Designing a minibinder for the G domain of MnmE

The target is the TrmE-type G domain of the tRNA modification GTPase MnmE from Ruthia magnifica subsp. Calyptogena magnifica.

Target sequence: GLNVVIAGKPNAGKSSLLNALTQESSAIVTDIAGTTRDVLKETICVNGMPLNIIDTAGLHDSDDKIEKEGIKRAHFEIERADVVLMVFDAQDDKPDFSILPKNIDDQPLLLIKNKVDLISGAVKKEMINNIVQLSISAKHSKGMELLRKELSDIAG

Starting minibinder sequence: SLEALLKEYKDYMKKYKKRMKILEKQIKEVEEELKKGENEGYLRKRLDELEDKYDEALYLYNYSKRRKEALEALIAAQ

Computed backbone of the complex, before any changes:
């Protein structure tokens, strides 16, 4: 399936986006090969398209083992991603690209301007410096259809 | 072992469920203060921060729950 990495600062609403995507998932696949942690693999379906959603919420340091596990796996998957969703808060003027690995340059990138409800903004798709930007409110499930369509178009 | 890993995810579920309950109470308190019409900018920023924390705890709870259920199915298939 398509490797989709979700990146962004804490408080950008990445978890709301992940909740919206995973709640709509109709499948979880378990691979029984390998070590105990390797037997638990998860694939979700978006519009009939299997996706590997890589959560980067753990890019910040943490003492929690489950959060540290996510950090290590997410960093590895960013380098292998088919597309990166760069999530930022609509209340900020622009995304903070400094949180991404230095070798991200060749990855397809979608800008996700989240929390547009807090600035009374509209759900929309636009081009910002030749990058597709989707304005959404993940918490209220507004604009998720635009995201699903873009992911389907990338998968081809 | 699968049983040790299962216990680990059950413990995470309890941890994040408790965090969600604490955050729910804090969110309701801020929502009540917002009804008074004072400090609206500060309170809306506070509410946004609390809701982000709640959504993070919810994600981690559901992440742990999905793995707990997968492990239970594997153990039962043994």
């Amino acid at each position: 399936g398509l490797n989709v990495v979700i990146a962004g600062k804490p408080n950008a609403g990445k978890s709301s986006l992940l909740n919206a995507l995973t709640q709509e998932s109709s499948a979880i696949v378990t691979d029984i090969a390998g070590t105990t942690r390797d037997v638990l693999k998860e694939t979700i379906c978006v519009n009939g398209m299997p996706l590997n959603i890589i959560d980067t919420a753990g890019l910040h340091d943490s003492d929690d083992k489950i959060e540290k596990e996510g950090i290590k796996r997410a960093h590895f998957e960013i380098e292998r991603a088919d597309v990166v969703l760069m999530v930022f808060d609509a209340q900020d003027d622009k995304p903070d690209f400094s949180i991404l690995p230095k070798n991200i340059d060749d990855q397809p990138l979608l800008l996700i301007k989240n929390k547009v409800d807090l600035i009374s903004g509209a759900v929309k798709k636009e081009m910002i410096n030749n990058i597709v930007q989707l304005s959404i409110s993940a918490k209220h499930s507004k604009g998720m259809e635009l995201l699903r369509k873009e992911l389907s178009d990338i998968a081809g | 072992s699968l049983e040790a890993l299962l216990k680990e995810y059950k413990d995470y579920m309890k941890k994040y469920k408790k965090r969600m309950k604490i955050l729910e109470k804090q969110i309701k308190e801020v929502e009540e203060e917002l009804k008074k019409g004072e400090n609206e900018g500060y309170l809306r920023k506070r509410l946004d921060e609390l809701e982000d924390k709640y959504d993070e705890a919810l994600y981690l709870y559901n992440y742990s729950k999905r793995r707990k259920e997968a492990l239970e199915a594997l153990i039962a298939a043994q």

All structures and binding changes here are computed rather than measured, reflecting how a structure prediction model scores each variant's interface.

Design 1 makes L58K in the binder's second helix, where Leu58 rests against target Asn19. Predicted affinity is about the same, so the starting design remains the current lead. The lysine only grazes target Asn19 and Gln23, and the binder shifts its pose. The leucine's contact seems to be worth little.

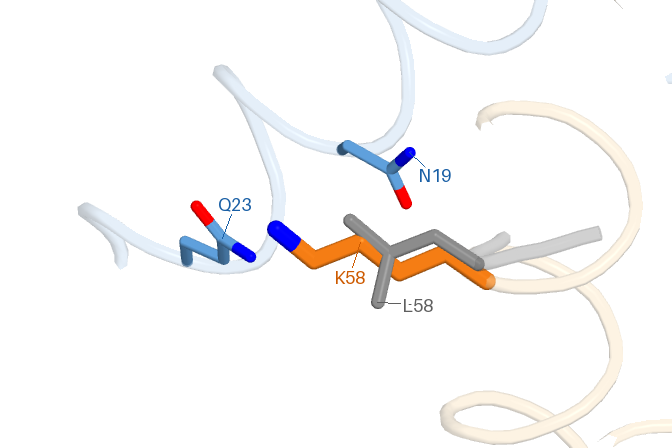
L58K beside target Asn19 and Gln23, with the old side chain gray, the new one orange and target residues blue. Only one of the repeated predictions is pictured each time, with dashes for its possible hydrogen bonds; some don't hold up in repeat predictions, and the text doesn't count them.

Design 2 combines R19K/D52N/R67H/L74M. In the first helix, Arg19 brushes target Glu67. In the second, Asp52 touches target Asn11 and forms a salt bridge with target Lys115, Arg67 lies against target Leu40 and pairs with target Glu42, and Leu74 meets target Ile32. Computed binding goes up sharply, and this becomes the current lead.

In a shifted pose, Lys19 pairs with target Asp61 and Asp63, and Asn52 hydrogen-bonds to the target's Lys115 and Asn11 backbone. His67 sits against target Val29 and Glu42, while Met74 keeps the contact with target Ile32. Binder Tyr12 and Tyr16 now reach target Leu59. The gain may come from this reseating of the helices, but no single mutation can take the credit.

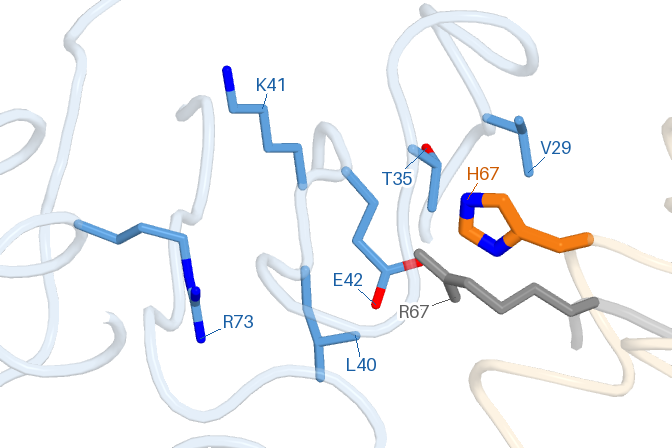
R67H among target Val29, Thr35, Leu40, Lys41, Glu42 and Arg73.

Design 3 tries L58Q, where the lead's Leu58 now only skims target Asn19. The predicted effect is neutral, and the lead is unchanged. Gln58 hydrogen-bonds to that asparagine, but an exposed amide can bond to water too, which may be why the new bond brings no advantage.

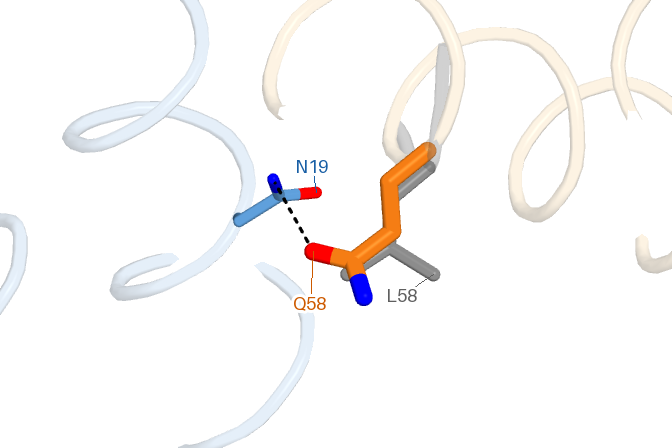
L58Q next to target Asn19.

Design 4 introduces K19H, replacing the lysine that bridges target Asp61 and Asp63. It is level with the lead by the score and is not kept. His19 has no consistent partner, while binder Lys15 and Tyr16 gain hydrogen bonds to the backbone of target His60. Either the salt bridges contribute little or these contacts compensate.

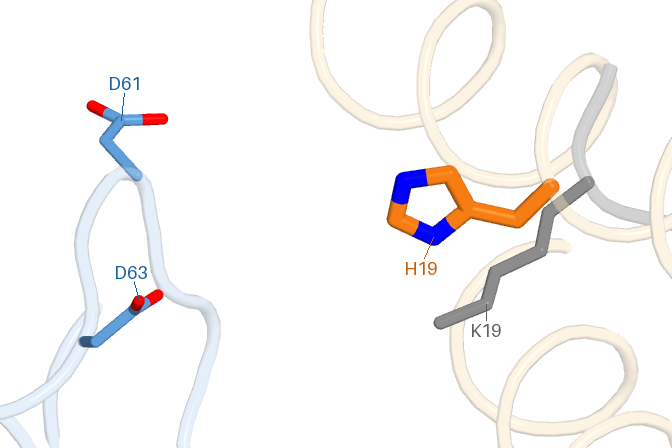
K19H with target Asp61 and Asp63.

Design 5 makes Y59K in the second helix, where Tyr59 nestles against target Leu18 and Leu40. Predicted affinity is far lower, and the tyrosine stays. Lys59 still touches both leucines, and even adds a hydrogen bond to target Ser15 and a salt bridge to target Asp55. A thin, flexible chain probably covers the leucines less well than a ring, and the new bonds may not repay the cost of stripping water from a charge.

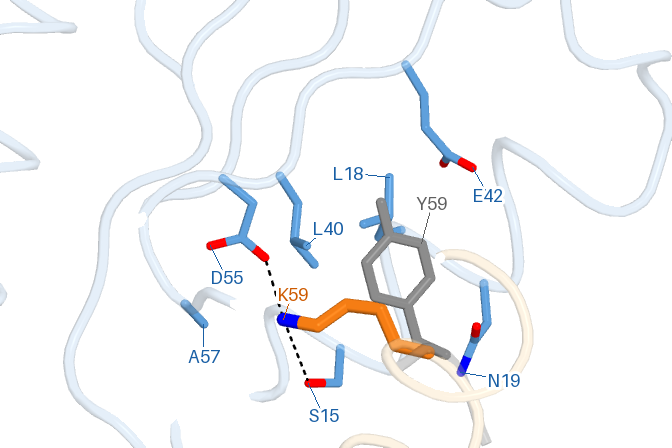
Y59K amid target Ser15, Leu18, Leu40 and Asp55.

Design 6 tests H67I, at the histidine lying against target Val29 and Glu42. Computed binding goes down steeply, and the mutation is dropped. Ile67 makes only glancing contact with target Val29 and Leu40, and the pose moves. A branched hydrocarbon appears to be a poor substitute for a flat, polar ring beside a glutamate.

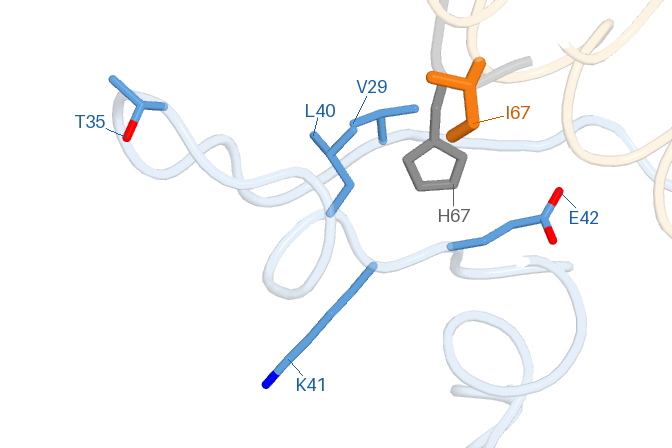
H67I with target Val29, Thr35, Leu40 and Glu42.

Design 7 changes the second helix with D48E/N52L/K53N/D55T. Asp48 pairs with target Lys115 but lies near the like charge of target Asp89. Asn52 bonds to target Asn11 and Lys115, and Lys53 pairs with target Asp63. Binder Asp55 bonds to target Ser16, pairs with target Lys139 and makes a backbone hydrogen bond to target Asn19. The combination is far inferior by the score and is discarded.

Glu48 keeps both charged neighbours and adds a bond to target Gln91, while Asn53 has no stable contact. Leu52 and Thr55 trade polar side-chain interactions for simple packing. Losing so many polar contacts together may be the cause, as may threonine's poor fit in helices, but the effects cannot be separated.

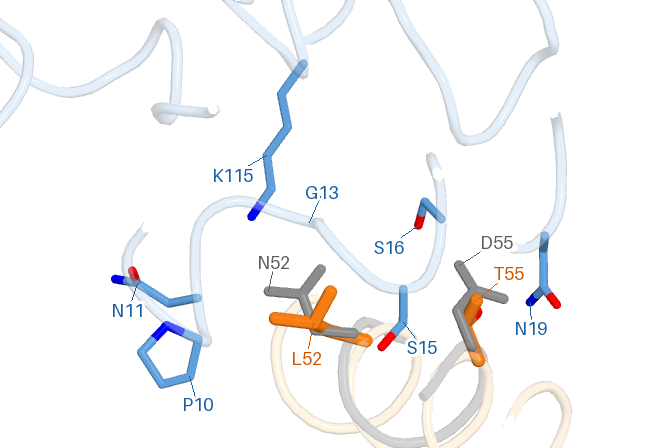
D55T and N52L near target Asn11, Ser15, Ser16, Asn19 and Lys115.

Design 8 makes L60I, where binder Leu60 touches target Leu59 and Asp61. Predicted affinity hardly moves, so the lead stands. Ile60 meets the same two residues, suggesting that this spot accepts either shape of medium-sized hydrophobic side chain.

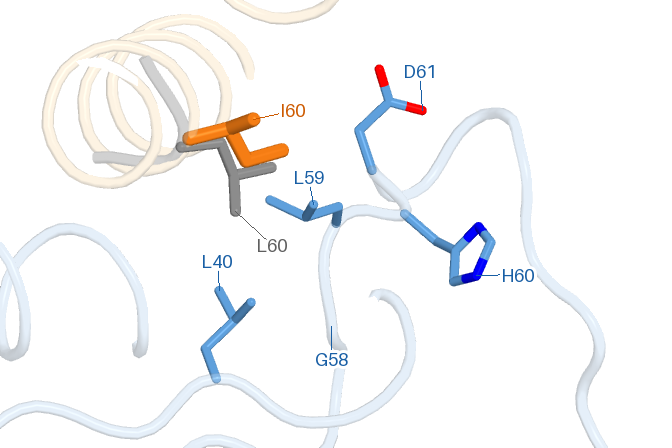
L60I beside target Leu40, Leu59, His60 and Asp61.

Design 9 carries L5E/Y12K/N52D/D55A. In the first helix, Leu5 contacts target Ile32, and Tyr12 lies against target Arg37 and Leu59. In the second, Asn52 bonds to target Asn11 and Lys115, and Asp55 engages target Ser16, Asn19 and Lys139. Computed binding is essentially unchanged, and none of these mutations is kept.

Glu5 and Lys12 scarcely reach the target, Asp52 forms a salt bridge with target Lys115, and Ala55 fits against target Ser15 and Ser16. Losses on one helix could be balancing gains on the other, so a neutral total need not mean that each mutation is neutral.

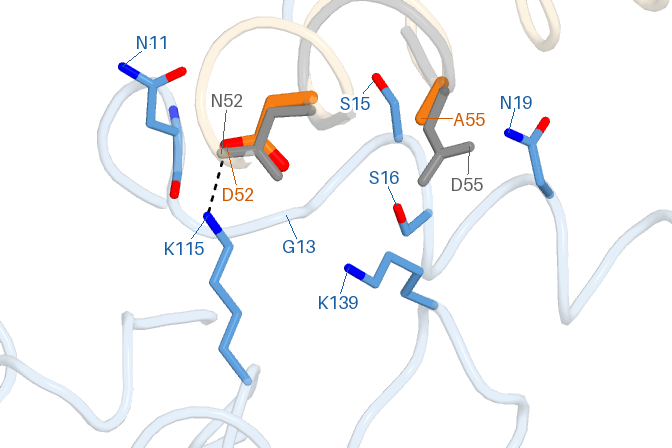
D55A and N52D with target Asn11, Ser15, Ser16, Lys115 and Lys139.

Design 10 takes Y12K alone, removing the ring from target Arg37 and Leu59. It is predicted to bind more weakly and is set aside. Lys12 only brushes target His60, and the pose shifts. The ring probably helps seat the first helix, and the other mutations in design 9 apparently offset its loss.

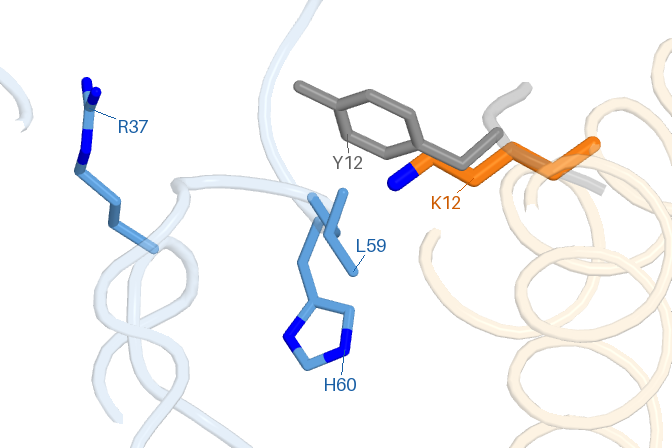
Y12K with target Arg37, Leu59 and His60.

Design 11 makes R66G in the second helix, where Arg66 touches target Ala27 and forms a salt bridge with target Glu42. The predicted effect is strongly negative, and arginine is retained. The model cannot place this binder reliably, so no new contacts can be read. Glycine both removes the charge pair and tends to destabilize a helix, and either could matter.

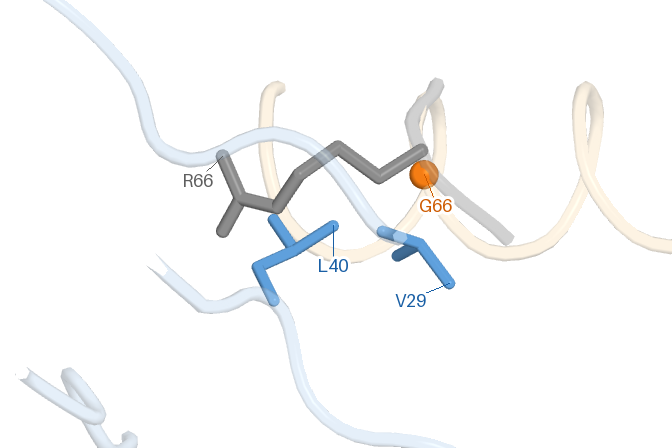
R66G near target Val29 and Leu40, with the old binder laid onto the new pose.

Design 12 tries K19L, again replacing the partner of target Asp61 and Asp63. It roughly ties with the lead by the score and is not adopted. Leu19 finds no lasting contact, while binder Lys15 bonds to the backbone of target His60 and Asp61. With histidine and leucine both tolerated, the salt bridges of Lys19 look dispensable.

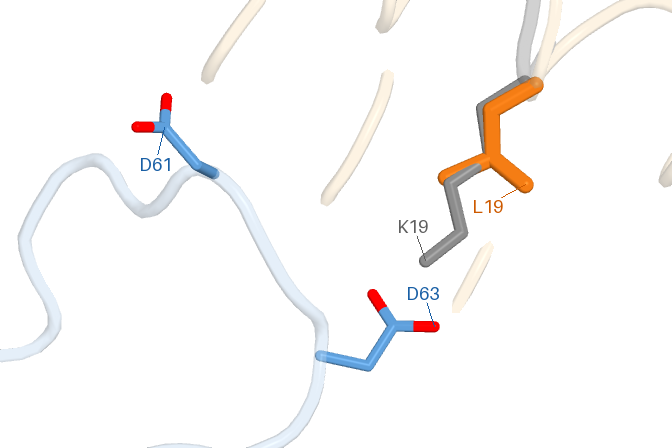
K19L with target Asp61 and Asp63.

Design 13 isolates N52L, at the asparagine bonded to the target's Lys115 and Asn11 backbone. Predicted affinity holds steady, and the lead keeps Asn52. Leucine leans on the same two residues, so packing can apparently stand in for those hydrogen bonds. This mutation alone does not account for the drop in design 7.

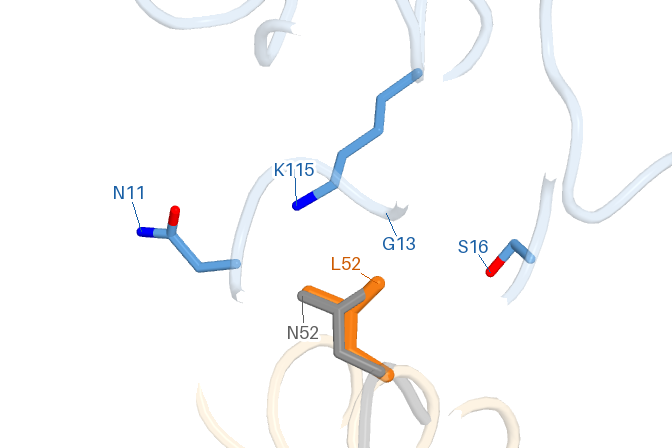
N52L among target Asn11, Gly13, Ser16 and Lys115.

Design 14 isolates D55A. Binder Asp55 bonds to target Ser16, pairs with target Lys139 and has a backbone bond to target Asn19. Computed binding goes up slightly, making this the current lead. Ala55 keeps the backbone bond and tucks against target Ser15 and Ser16, while binder Leu58 and Ala70 gain contacts with target Asn19 and Ile32, respectively. A small, helix-favoring residue may let the helix settle closer, just outweighing the lost salt bridge.

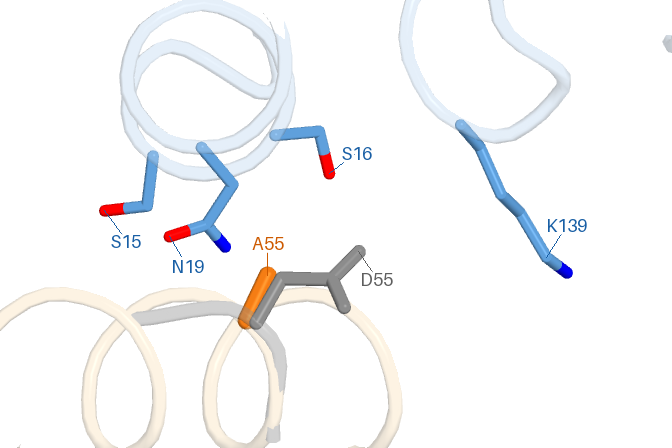
D55A beside target Ser15, Ser16, Asn19 and Lys139.

Design 15 combines Y12W/L58I/Y63W/A70W. Tyr12 touches target Arg37 and Leu59, Leu58 meets target Asn19, and Ala70 faces target Val29 and Ile32. Tyr63 lies across target Leu40, Glu42 and Leu59 and bonds to the backbone of target Lys41. Predicted affinity is lower, and the set is rejected.

Trp12 and Trp63 preserve the tyrosines' contacts, Ile58 nearly loses target Asn19, and Trp70 reaches target Thr30 and Ala33. Neither binder position 70 nor Leu71 now rests on target Ile32. Added bulk may disturb the fit there, though no one mutation can be blamed.

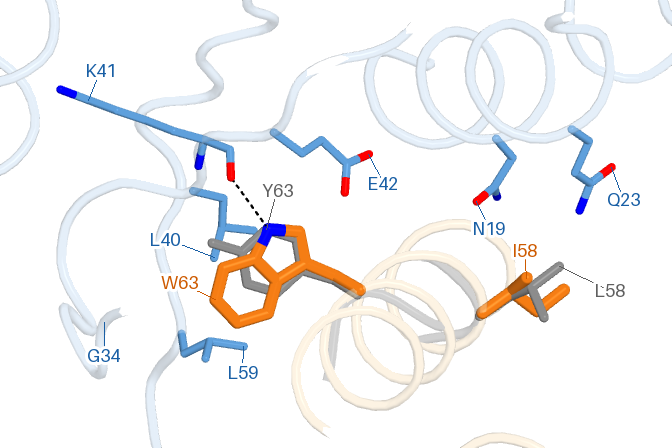
Y63W and L58I with target Asn19, Leu40, Lys41, Glu42 and Leu59.

Design 16 makes H67K, where the lead's histidine contacts target Val29, Thr35 and Glu42. It is inferior by the score, so histidine stays. Lys67 reaches target Thr30, Asp31, Ile32 and Thr35, but binder Tyr63 loses its hold on target Lys41 and Leu59. Since isoleucine also fares poorly here, the compact polar ring may fit this site in a way that preserves neighbouring contacts.

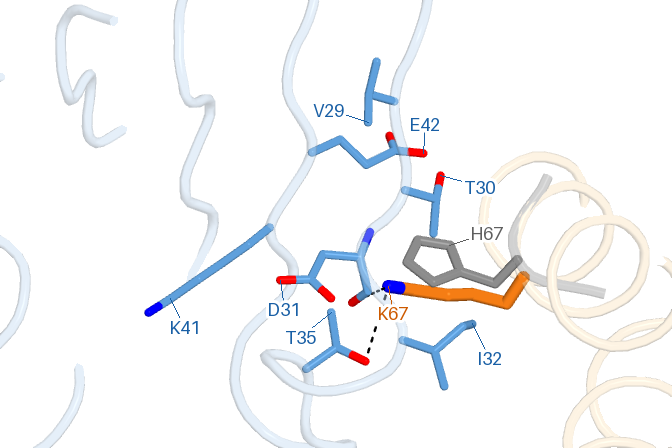
H67K among target Val29, Thr30, Asp31, Ile32, Thr35 and Glu42.

Design 17 introduces L5M in the first helix, where Leu5 now only grazes target Ile32. It is predicted to bind slightly more tightly and becomes the current lead. Met5 makes fuller contact with that isoleucine, probably because its longer, flexible side chain spans the gap while remaining hydrophobic.

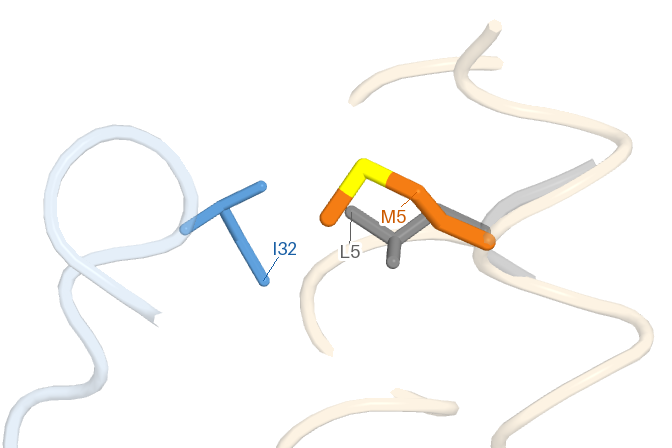
L5M next to target Ile32.

Design 18 carries Y12V/A55Y/E56Q/Y63N. Tyr12 rests on target Leu59, Ala55 sits against target Ser15 and Ser16, and Glu56 skims target Ser15. Tyr63 engages target Leu40, Lys41, Glu42 and Leu59. Computed binding goes far down, and the lead is retained. The predicted placement is too uncertain to show contacts. Removing two aromatic rings and crowding the alanine's site are plausible causes, but neither is isolated.

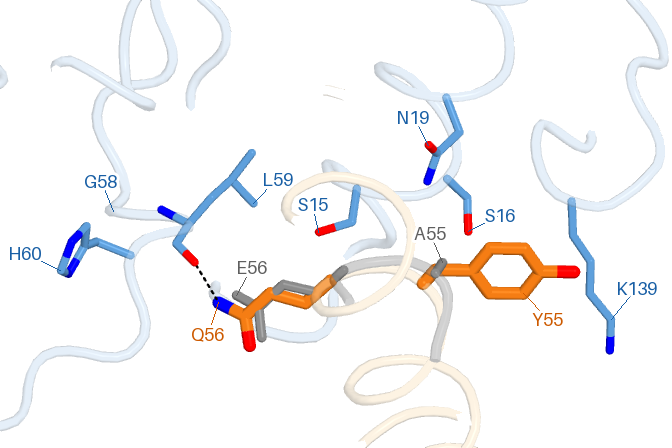
A55Y and E56Q near target Ser15, Ser16, Asn19 and Leu59.

The best overall is design 17, which carries L5M/R19K/D52N/D55A/R67H/L74M. It is far superior to the start by the score, and its interface is predicted with confidence.

Final sequence: SLEAMLKEYKDYMKKYKKKMKILEKQIKEVEEELKKGENEGYLRKRLDELENKYAEALYLYNYSKRHKEALEAMIAAQ

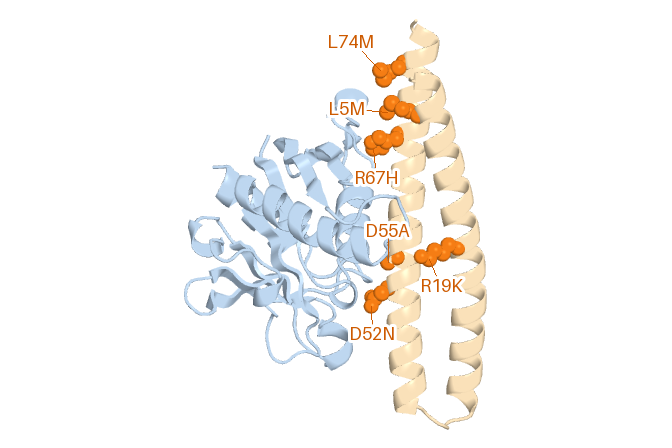
The whole final complex, with the target pale blue, the binder pale orange and side chains that differ from the start as orange spheres.

The predictions favor a binder whose second helix carries most of the interface. They favor an aromatic ring at binder position 59 against target Leu18 and Leu40, arginine at 66 paired with target Glu42, and histidine at 67 beside target Thr35 and Glu42. On the first helix, a ring at 12 against target Leu59 helps. Binder Tyr63 also looks central, although it is never changed alone.

Smaller predicted gains come from alanine at binder position 55, against target Ser15 and Ser16, and methionine at 5, which joins binder Ala70, Leu71 and Met74 around target Ile32. Binder positions 19, 52, 58 and 60 tolerate the single substitutions tried.

The predictions argue against lysine in place of the rings at binder positions 12, 59 and 67, isoleucine at 67 and glycine at 66. Less certainly, they discourage bulky residues at 55 and 70. On this target they tend to reward close fit over extra hydrogen bonds or salt bridges.